# Tuning a nanobody against a helix-hairpin-helix protein

The target was a helix-hairpin-helix domain-containing protein from Flavobacteriales: MPREKLTEEDLLKAGIGYSLIADTKYFSVKEIKNVFPNMKFNIDNIRDHPEIGRCVRVVDIEPMTDFDISIRKFNRKK

The starting nanobody, numbered sequentially along its chain, was: QVQLVESGGGSVQAGGSLRLSCAASGVTSDIDYMGWFRQAPGKQREFVAAISVGDGTTYYADSVKGRFTITRDNAKNTMYLQMDSLKPEDTAVYYCNAINILDDTIVREYWGQGTQVTVSS

All structures and binding outcomes here were computed, not measured.

## CDR1 and the CDR3 loop

The first candidate combined Y33F and D104Q. In CDR1, Y33 had rested on the target's I71 and hydrogen-bonded to its backbone. In CDR3, D104 had made a salt bridge with target R76 and a backbone hydrogen bond to R72. The prediction was that this variant should bind more tightly than the starting design. F33 nestled against target F67, I71 and F74, while Q104 made only glancing contact and the binder's D32 took over the bridge to R76. Phenylalanine plausibly suited that hydrophobic patch, though the credit could not be divided. Both substitutions were kept, making this the incumbent.

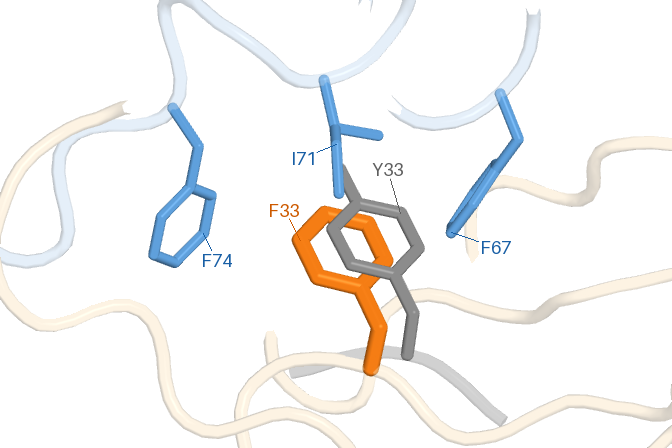
Y33F beside target F67, I71 and F74, with the old side chain gray, the new one orange and target residues blue. In every panel, a dashed line is a polar contact in that particular model; the description keeps to bonds found in a majority of the models.

R108E reversed the charge of a CDR3 residue that lay against target I43. The variant was predicted to be far less able to bind than the incumbent. No reliable pose emerged. Repulsion from the target's nearby D44 was one possible cause.

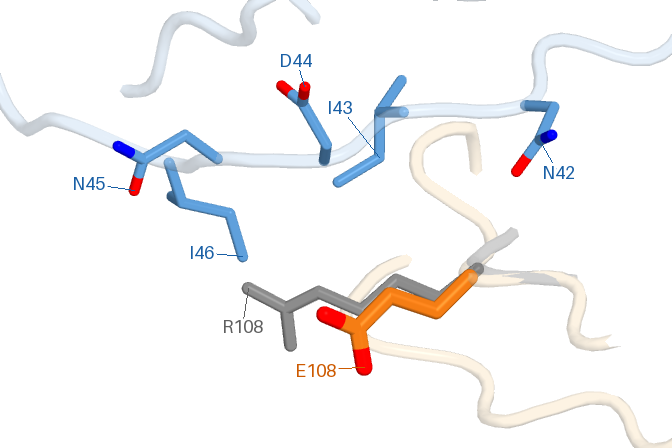
R108E, overlaid on the incumbent's pose, near target I43 and D44.

Next came L102P with R108I, replacing two CDR3 residues that touched target I43; L102 also reached I46. The result was a steep decline in predicted binding, and the complex could not be modelled with confidence. Proline may have distorted the loop, or the loss of arginine may have been enough.

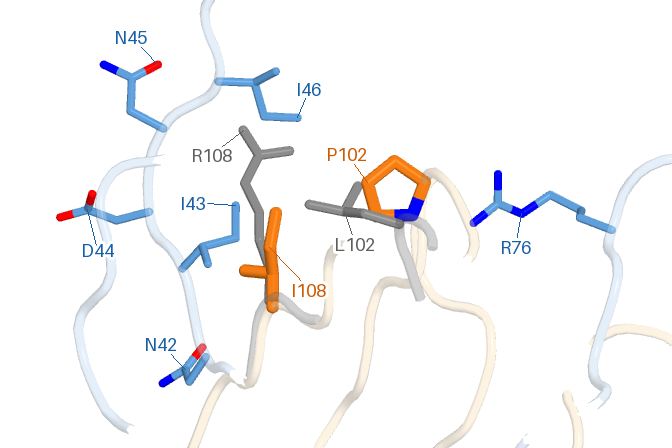
L102P and R108I, overlaid on the incumbent's pose, near target I43 and I46.

F33G and I101L were made together. F33 had covered target F67, I71 and F74, while I101 had touched F74 and hydrogen-bonded through its backbone to R76. This candidate was computed to be the weaker binder. Glycine hardly reached the patch, L101 lay against I71 and R72 instead, and the binder's F47 lost target F67. Removing the ring probably left hydrophobic surface poorly covered.

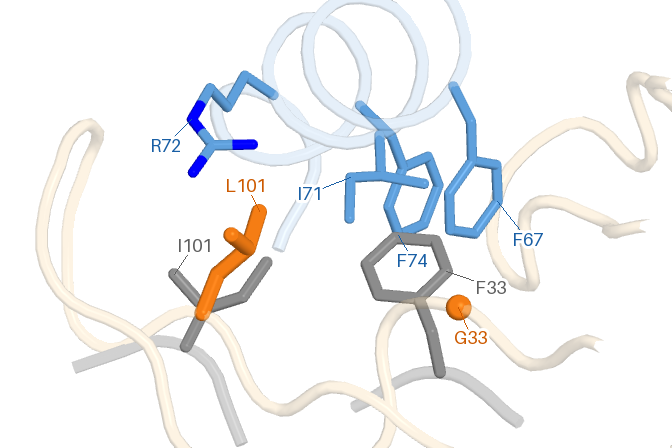
F33G and I101L with target F67, I71, R72 and F74.

E109L replaced a CDR3 glutamate that formed a salt bridge with target K40 and both touched N42 and hydrogen-bonded to it through the backbone. By prediction, it should bind about as well as the incumbent. Leucine kept only the packing against N42, so the polar contacts seemed dispensable, or were offset by small gains elsewhere. The incumbent stayed.

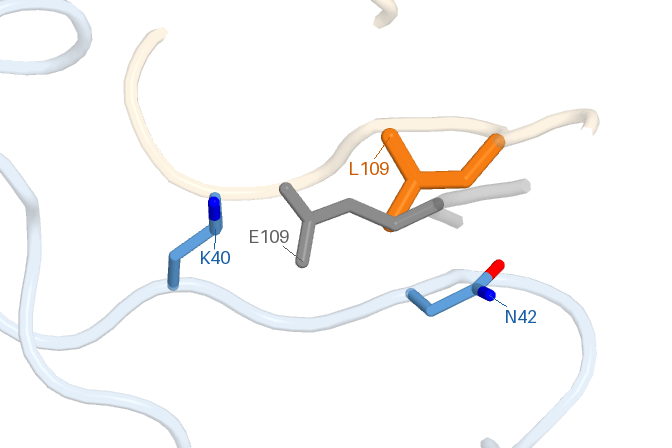
E109L beside target K40 and N42.

R108F put an aromatic ring where arginine had leaned on target I43. This was expected to leave the nanobody much less able to bind. The model settled on no convincing pose, suggesting that hydrophobic bulk could not stand in for arginine.

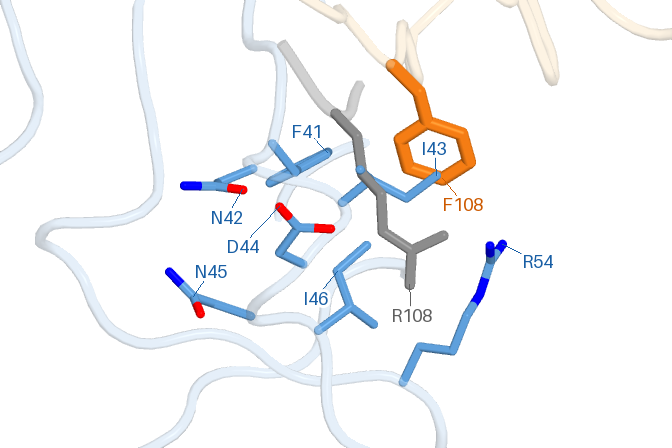
R108F, with target N42, I43, D44 and I46 around it.

## The middle of CDR3 and the hydrophobic patch

T105N changed a residue that paired backbone to backbone with target F41 and touched M64. It brought an improvement in predicted binding. Asparagine preserved both contacts and added hydrogen bonds to the backbone of target F36 and M39. Its short amide apparently reached those groups without disturbing the pairing, and T105N joined the incumbent.

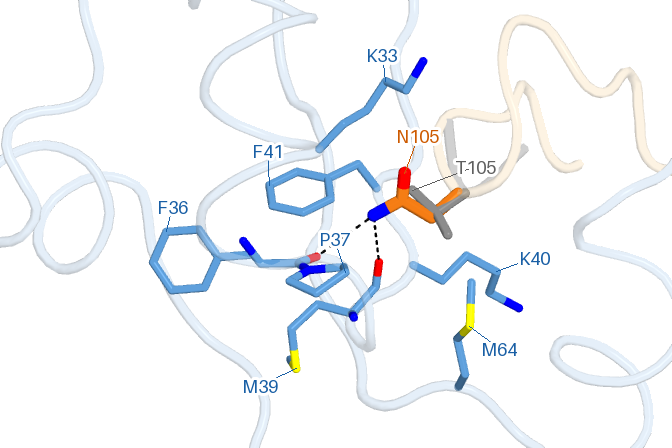
T105N among target F36, M39, F41 and M64.

The next candidate carried I99V and D103S, both in CDR3. I99 had only grazed target F67 and I71, whereas D103 had packed against target K33 and formed a salt bridge with it. Of candidate and incumbent, the candidate was the weaker in the model. V99 made no lasting contact, and S103 still touched K33 but had no charge to offer. The missing bridge was a plausible cause, although the binder's D32 and I101 also lost target F74.

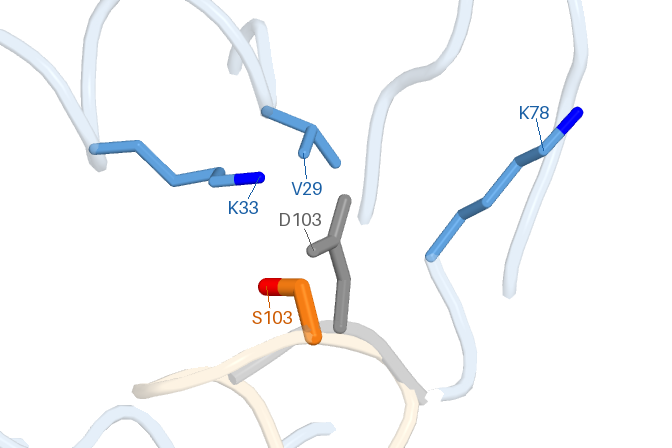
D103S near target V29 and K33.

F33R exchanged the ring on target F67, I71 and F74 for a long, charged side chain. The calculations said it should bind less tightly than the incumbent. Arginine reached F67 and I71 but not F74, and the binder's D32 lost its bridge to target R76. As with glycine, the patch seemed to be better served by a nonpolar ring.

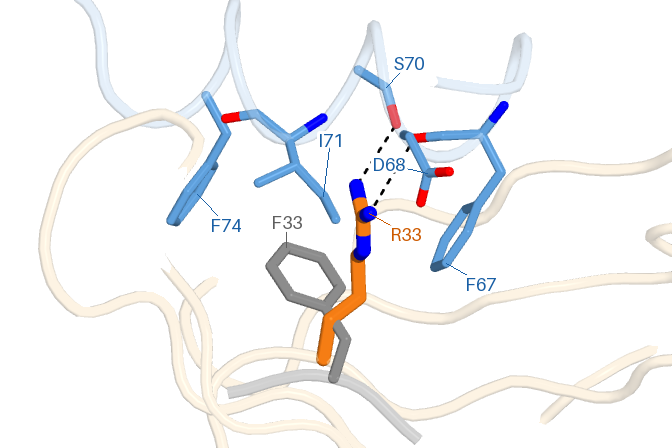
F33R against target F67, I71 and F74.

N105F replaced the amide that bonded to the backbone of target F36 and M39. The variant was predicted to be less able to bind. Phenylalanine kept the F41 pairing and touched target K33, P37 and M64, but the side-chain hydrogen bonds vanished and the pose shifted, separating the binder's D32 and F33 from F74. The ring was probably too large to fit without moving the nanobody.

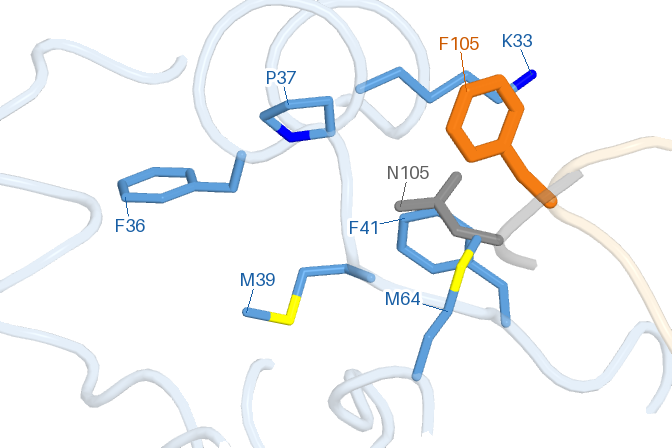
N105F with target K33, P37, F41 and M64.

## CDR2 and the target's strand

S29Y came paired with Y59G. In CDR1, S29 had merely brushed target R76; in CDR2, Y59 had sat on F67 and I71. Together they produced a large drop in predicted binding. Neither new residue held a contact, the pose moved, and the binder's D32 lost target F74 and R76. Stripping a second aromatic ring from the patch was the likelier cause, though it was not tested alone.

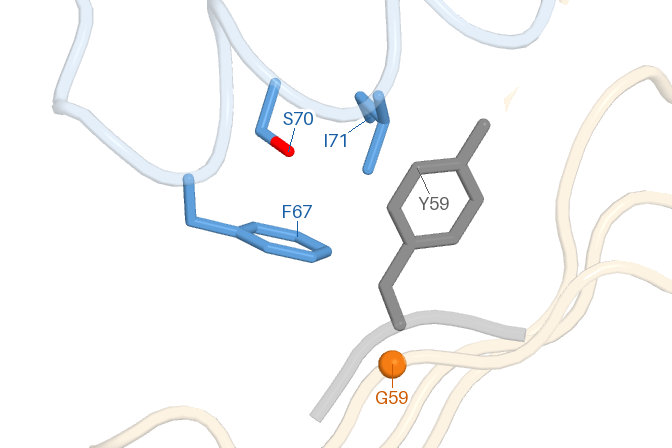
Y59G beside target F67, S70 and I71.

S52N altered a CDR2 residue with no stable target contact, while N105P removed the amide bonded to target F36 and M39. This candidate was computed to be neither stronger nor weaker than the incumbent. N52 just reached F74. Proline kept the backbone pairing with F41 and packed against target K33 and K40, and the binder's Q104 gained a hydrogen bond to the backbone of I71. A compact residue with other contacts could apparently make up for the amide. Neither substitution was retained.

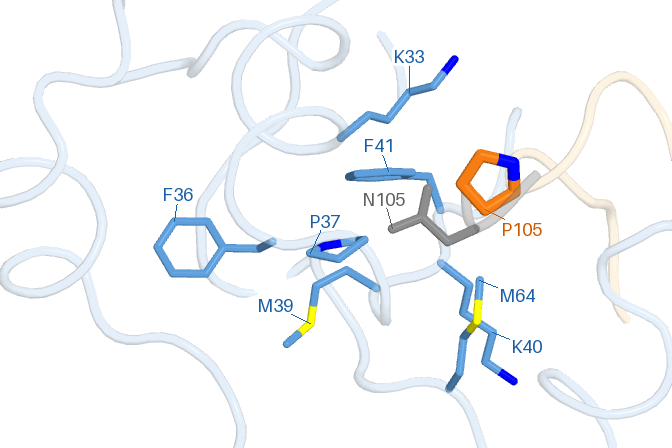
N105P with target K33, K40 and F41.

Y59L and E109D replaced the tyrosine on target F67 and I71 and the glutamate bridging to K40. The pair should, according to the model, bind less tightly than the incumbent. D109 kept the bridge and added a hydrogen bond to target N42, but L59 reached only F67. Since even leucine had been tolerated at 109, thinner coverage by residue 59 was the more likely explanation.

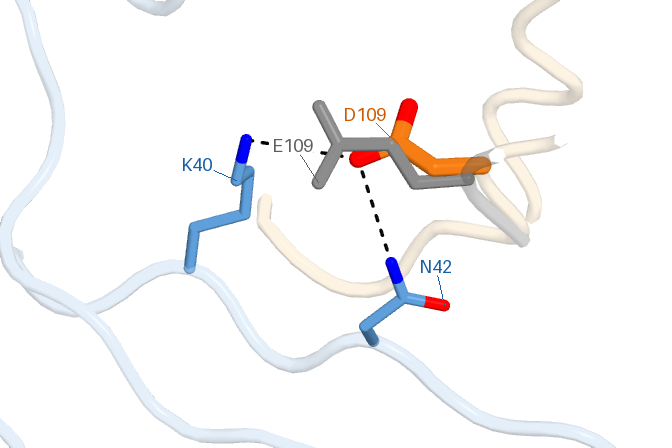
E109D beside target K40 and N42.

D32S was combined with I106R. The binder's D32 had touched target F74 and bridged to R76, while I106 in CDR3 had been tucked among target V29, I32, K33 and I43. The variant was expected to be far less able to bind, and it yielded no trustworthy pose. Forcing a charge into a largely hydrophobic pocket could explain that, as could the loss of the CDR1 salt bridge.

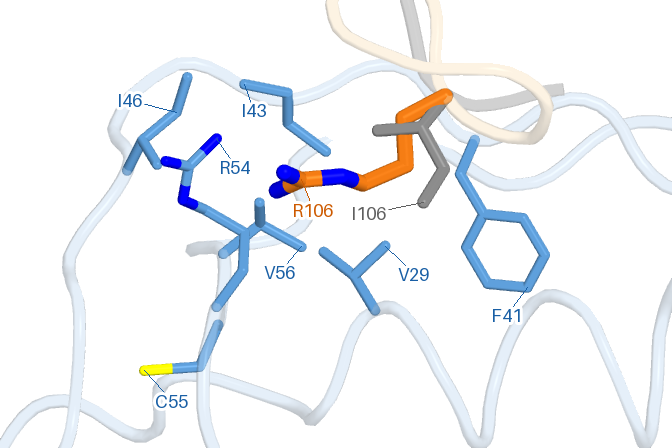
I106R, overlaid on the incumbent's pose, near target V29, F41 and I43.

## The flanks of CDR3

N100R and L102M changed an asparagine that scarcely met target R76 and a leucine resting on I43 and I46. What followed was a gain in predicted binding. R100 packed against R76, M102 touched I43 alone, and the binder's I101 regained a backbone hydrogen bond to R76. Arginines can stack despite their like charges, but these contacts did not clearly explain the gain. Both substitutions passed into the incumbent.

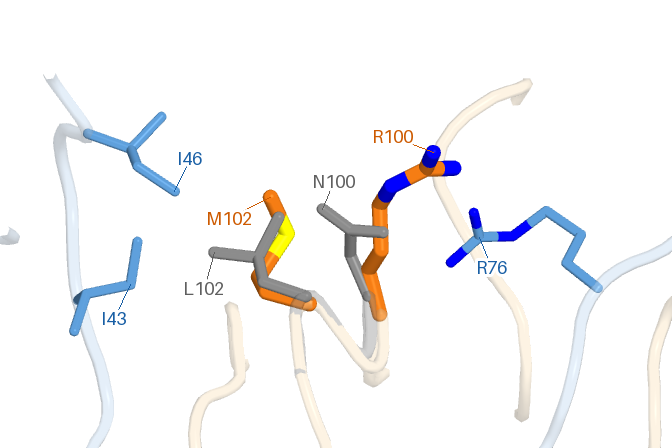
N100R and L102M with target I43, I46 and R76.

A50S and N105Q altered a CDR2 alanine on target F67 and the asparagine bonded to the backbone of F36 and M39. This candidate was by far the weaker binder in the prediction. S50 still touched F67, and Q105 even added a hydrogen bond to target P37, but the pose shifted and CDR1 lost its contacts with F74 and the bridge to R76. That echoed N105F, hinting that larger residues at 105 displaced the nanobody, although a polar serine on F67 may have contributed.

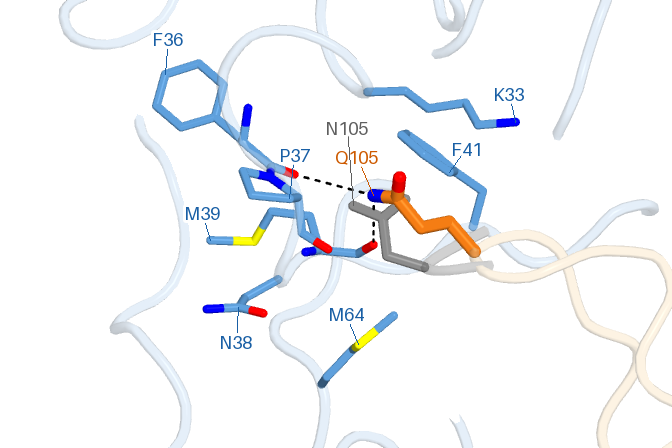
N105Q among target F36, P37, M39 and F41.

D32L with R108D replaced the aspartate on target F74 and R76 and the arginine on I43. The variant was predicted to bind much less tightly than the incumbent. No dependable pose was found. It had both given up the salt bridge to R76 and placed an acid near target D44, and either could have been costly.

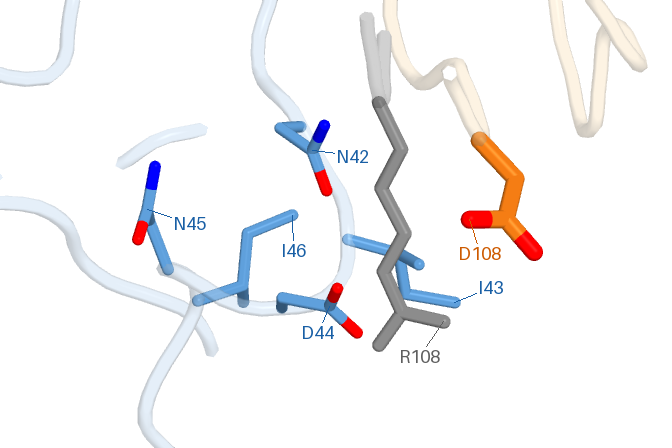
R108D, overlaid on the incumbent's pose, near target I43 and D44.

R100K and V107I were both conservative substitutions. R100 had lain against target R76, and V107 had touched K40 while pairing with the backbone of F41 and I43. They left the nanobody far less able to bind, by the model's estimate. K100 lost steady contact, I107 kept the pairing but touched N42 in place of K40, and the binder's D32 and F33 came off F74. Lysine lacks arginine's flat stacking group, though that hardly accounted for so large a drop.

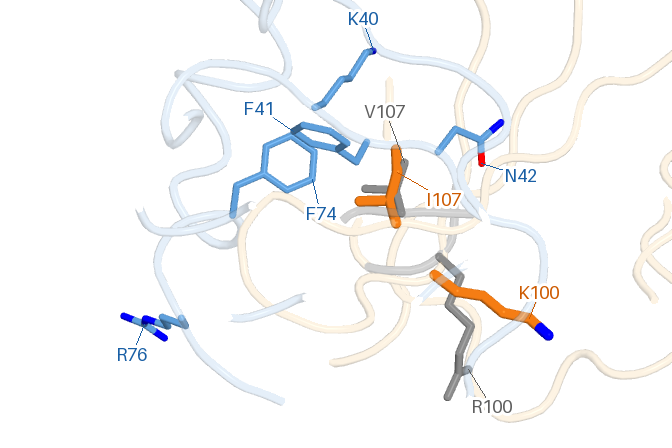
R100K and V107I with target K40, F41, N42 and R76.

D103F and R108K replaced the aspartate bridging to target K33 and the arginine on I43. The outcome was a sharp decline in computed binding. F103 made only slight contact with K33. K108 stayed on I43 and formed a salt bridge with target D44, yet CDR1 lost F74 and its bridge to R76. Keeping a positive charge at 108 did not rescue this pair, though D103F may have been responsible.

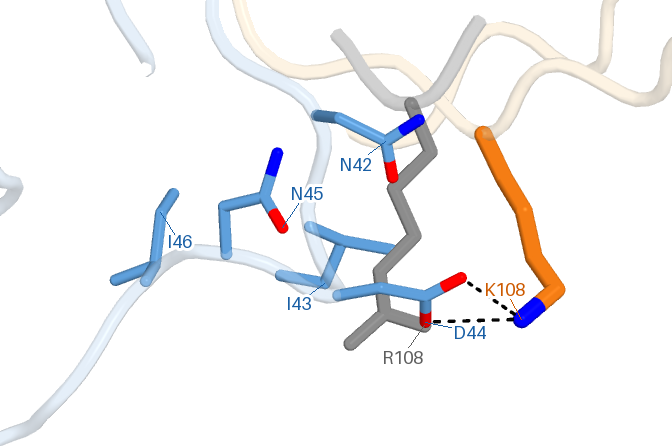
R108K near target I43 and D44.

## What the target asks of a binder

The best design carried Y33F, N100R, L102M, D104Q and T105N, and was predicted to bind far better than the starting nanobody, in a confidently modelled pose.

Its sequence was: QVQLVESGGGSVQAGGSLRLSCAASGVTSDIDFMGWFRQAPGKQREFVAAISVGDGTTYYADSVKGRFTITRDNAKNTMYLQMDSLKPEDTAVYYCNAIRIMDQNIVREYWGQGTQVTVSS

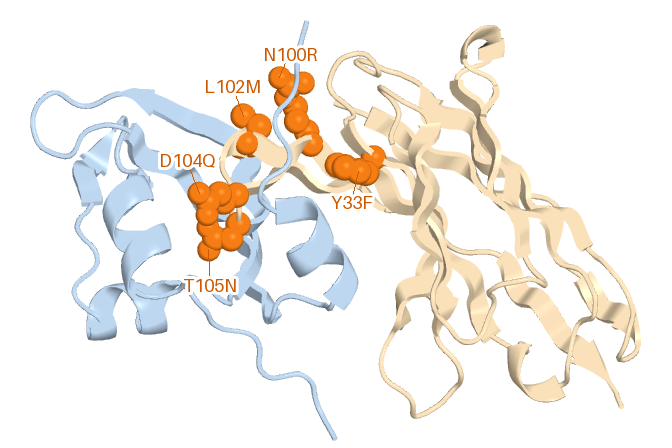
The final complex, with the target pale blue, the binder pale orange and side chains that differ from the start as orange spheres.

The predictions favored broad hydrophobic coverage of target F67, I71 and F74, with aromatic rings at binder positions 33 and 59, supported by F47, A50 and I101. Beside that patch, the binder's D32 and R100 met target R76. Many weaker candidates lost contact with F74, even when their substitutions lay elsewhere.

Along the target's strand, the models favored backbone pairing from binder residues 105 and 107 to F41 and I43, with hydrophobic I106 in the neighboring pocket. Position 105 did best with a compact side chain: asparagine improved on threonine, and proline was tolerated alongside S52N. An acid at 103 complemented target K33, while 109 was forgiving. Every candidate that replaced R108 fared far worse, although its packing on I43 did not explain why.

The predictions argued against shrinking or charging the rings on the patch, enlarging residue 105 and replacing R108. From paired substitutions alone, they also cautioned against removing the acids at 32 and 103, putting a charge at 106, or assuming that conservative changes at 100 and 107 were harmless.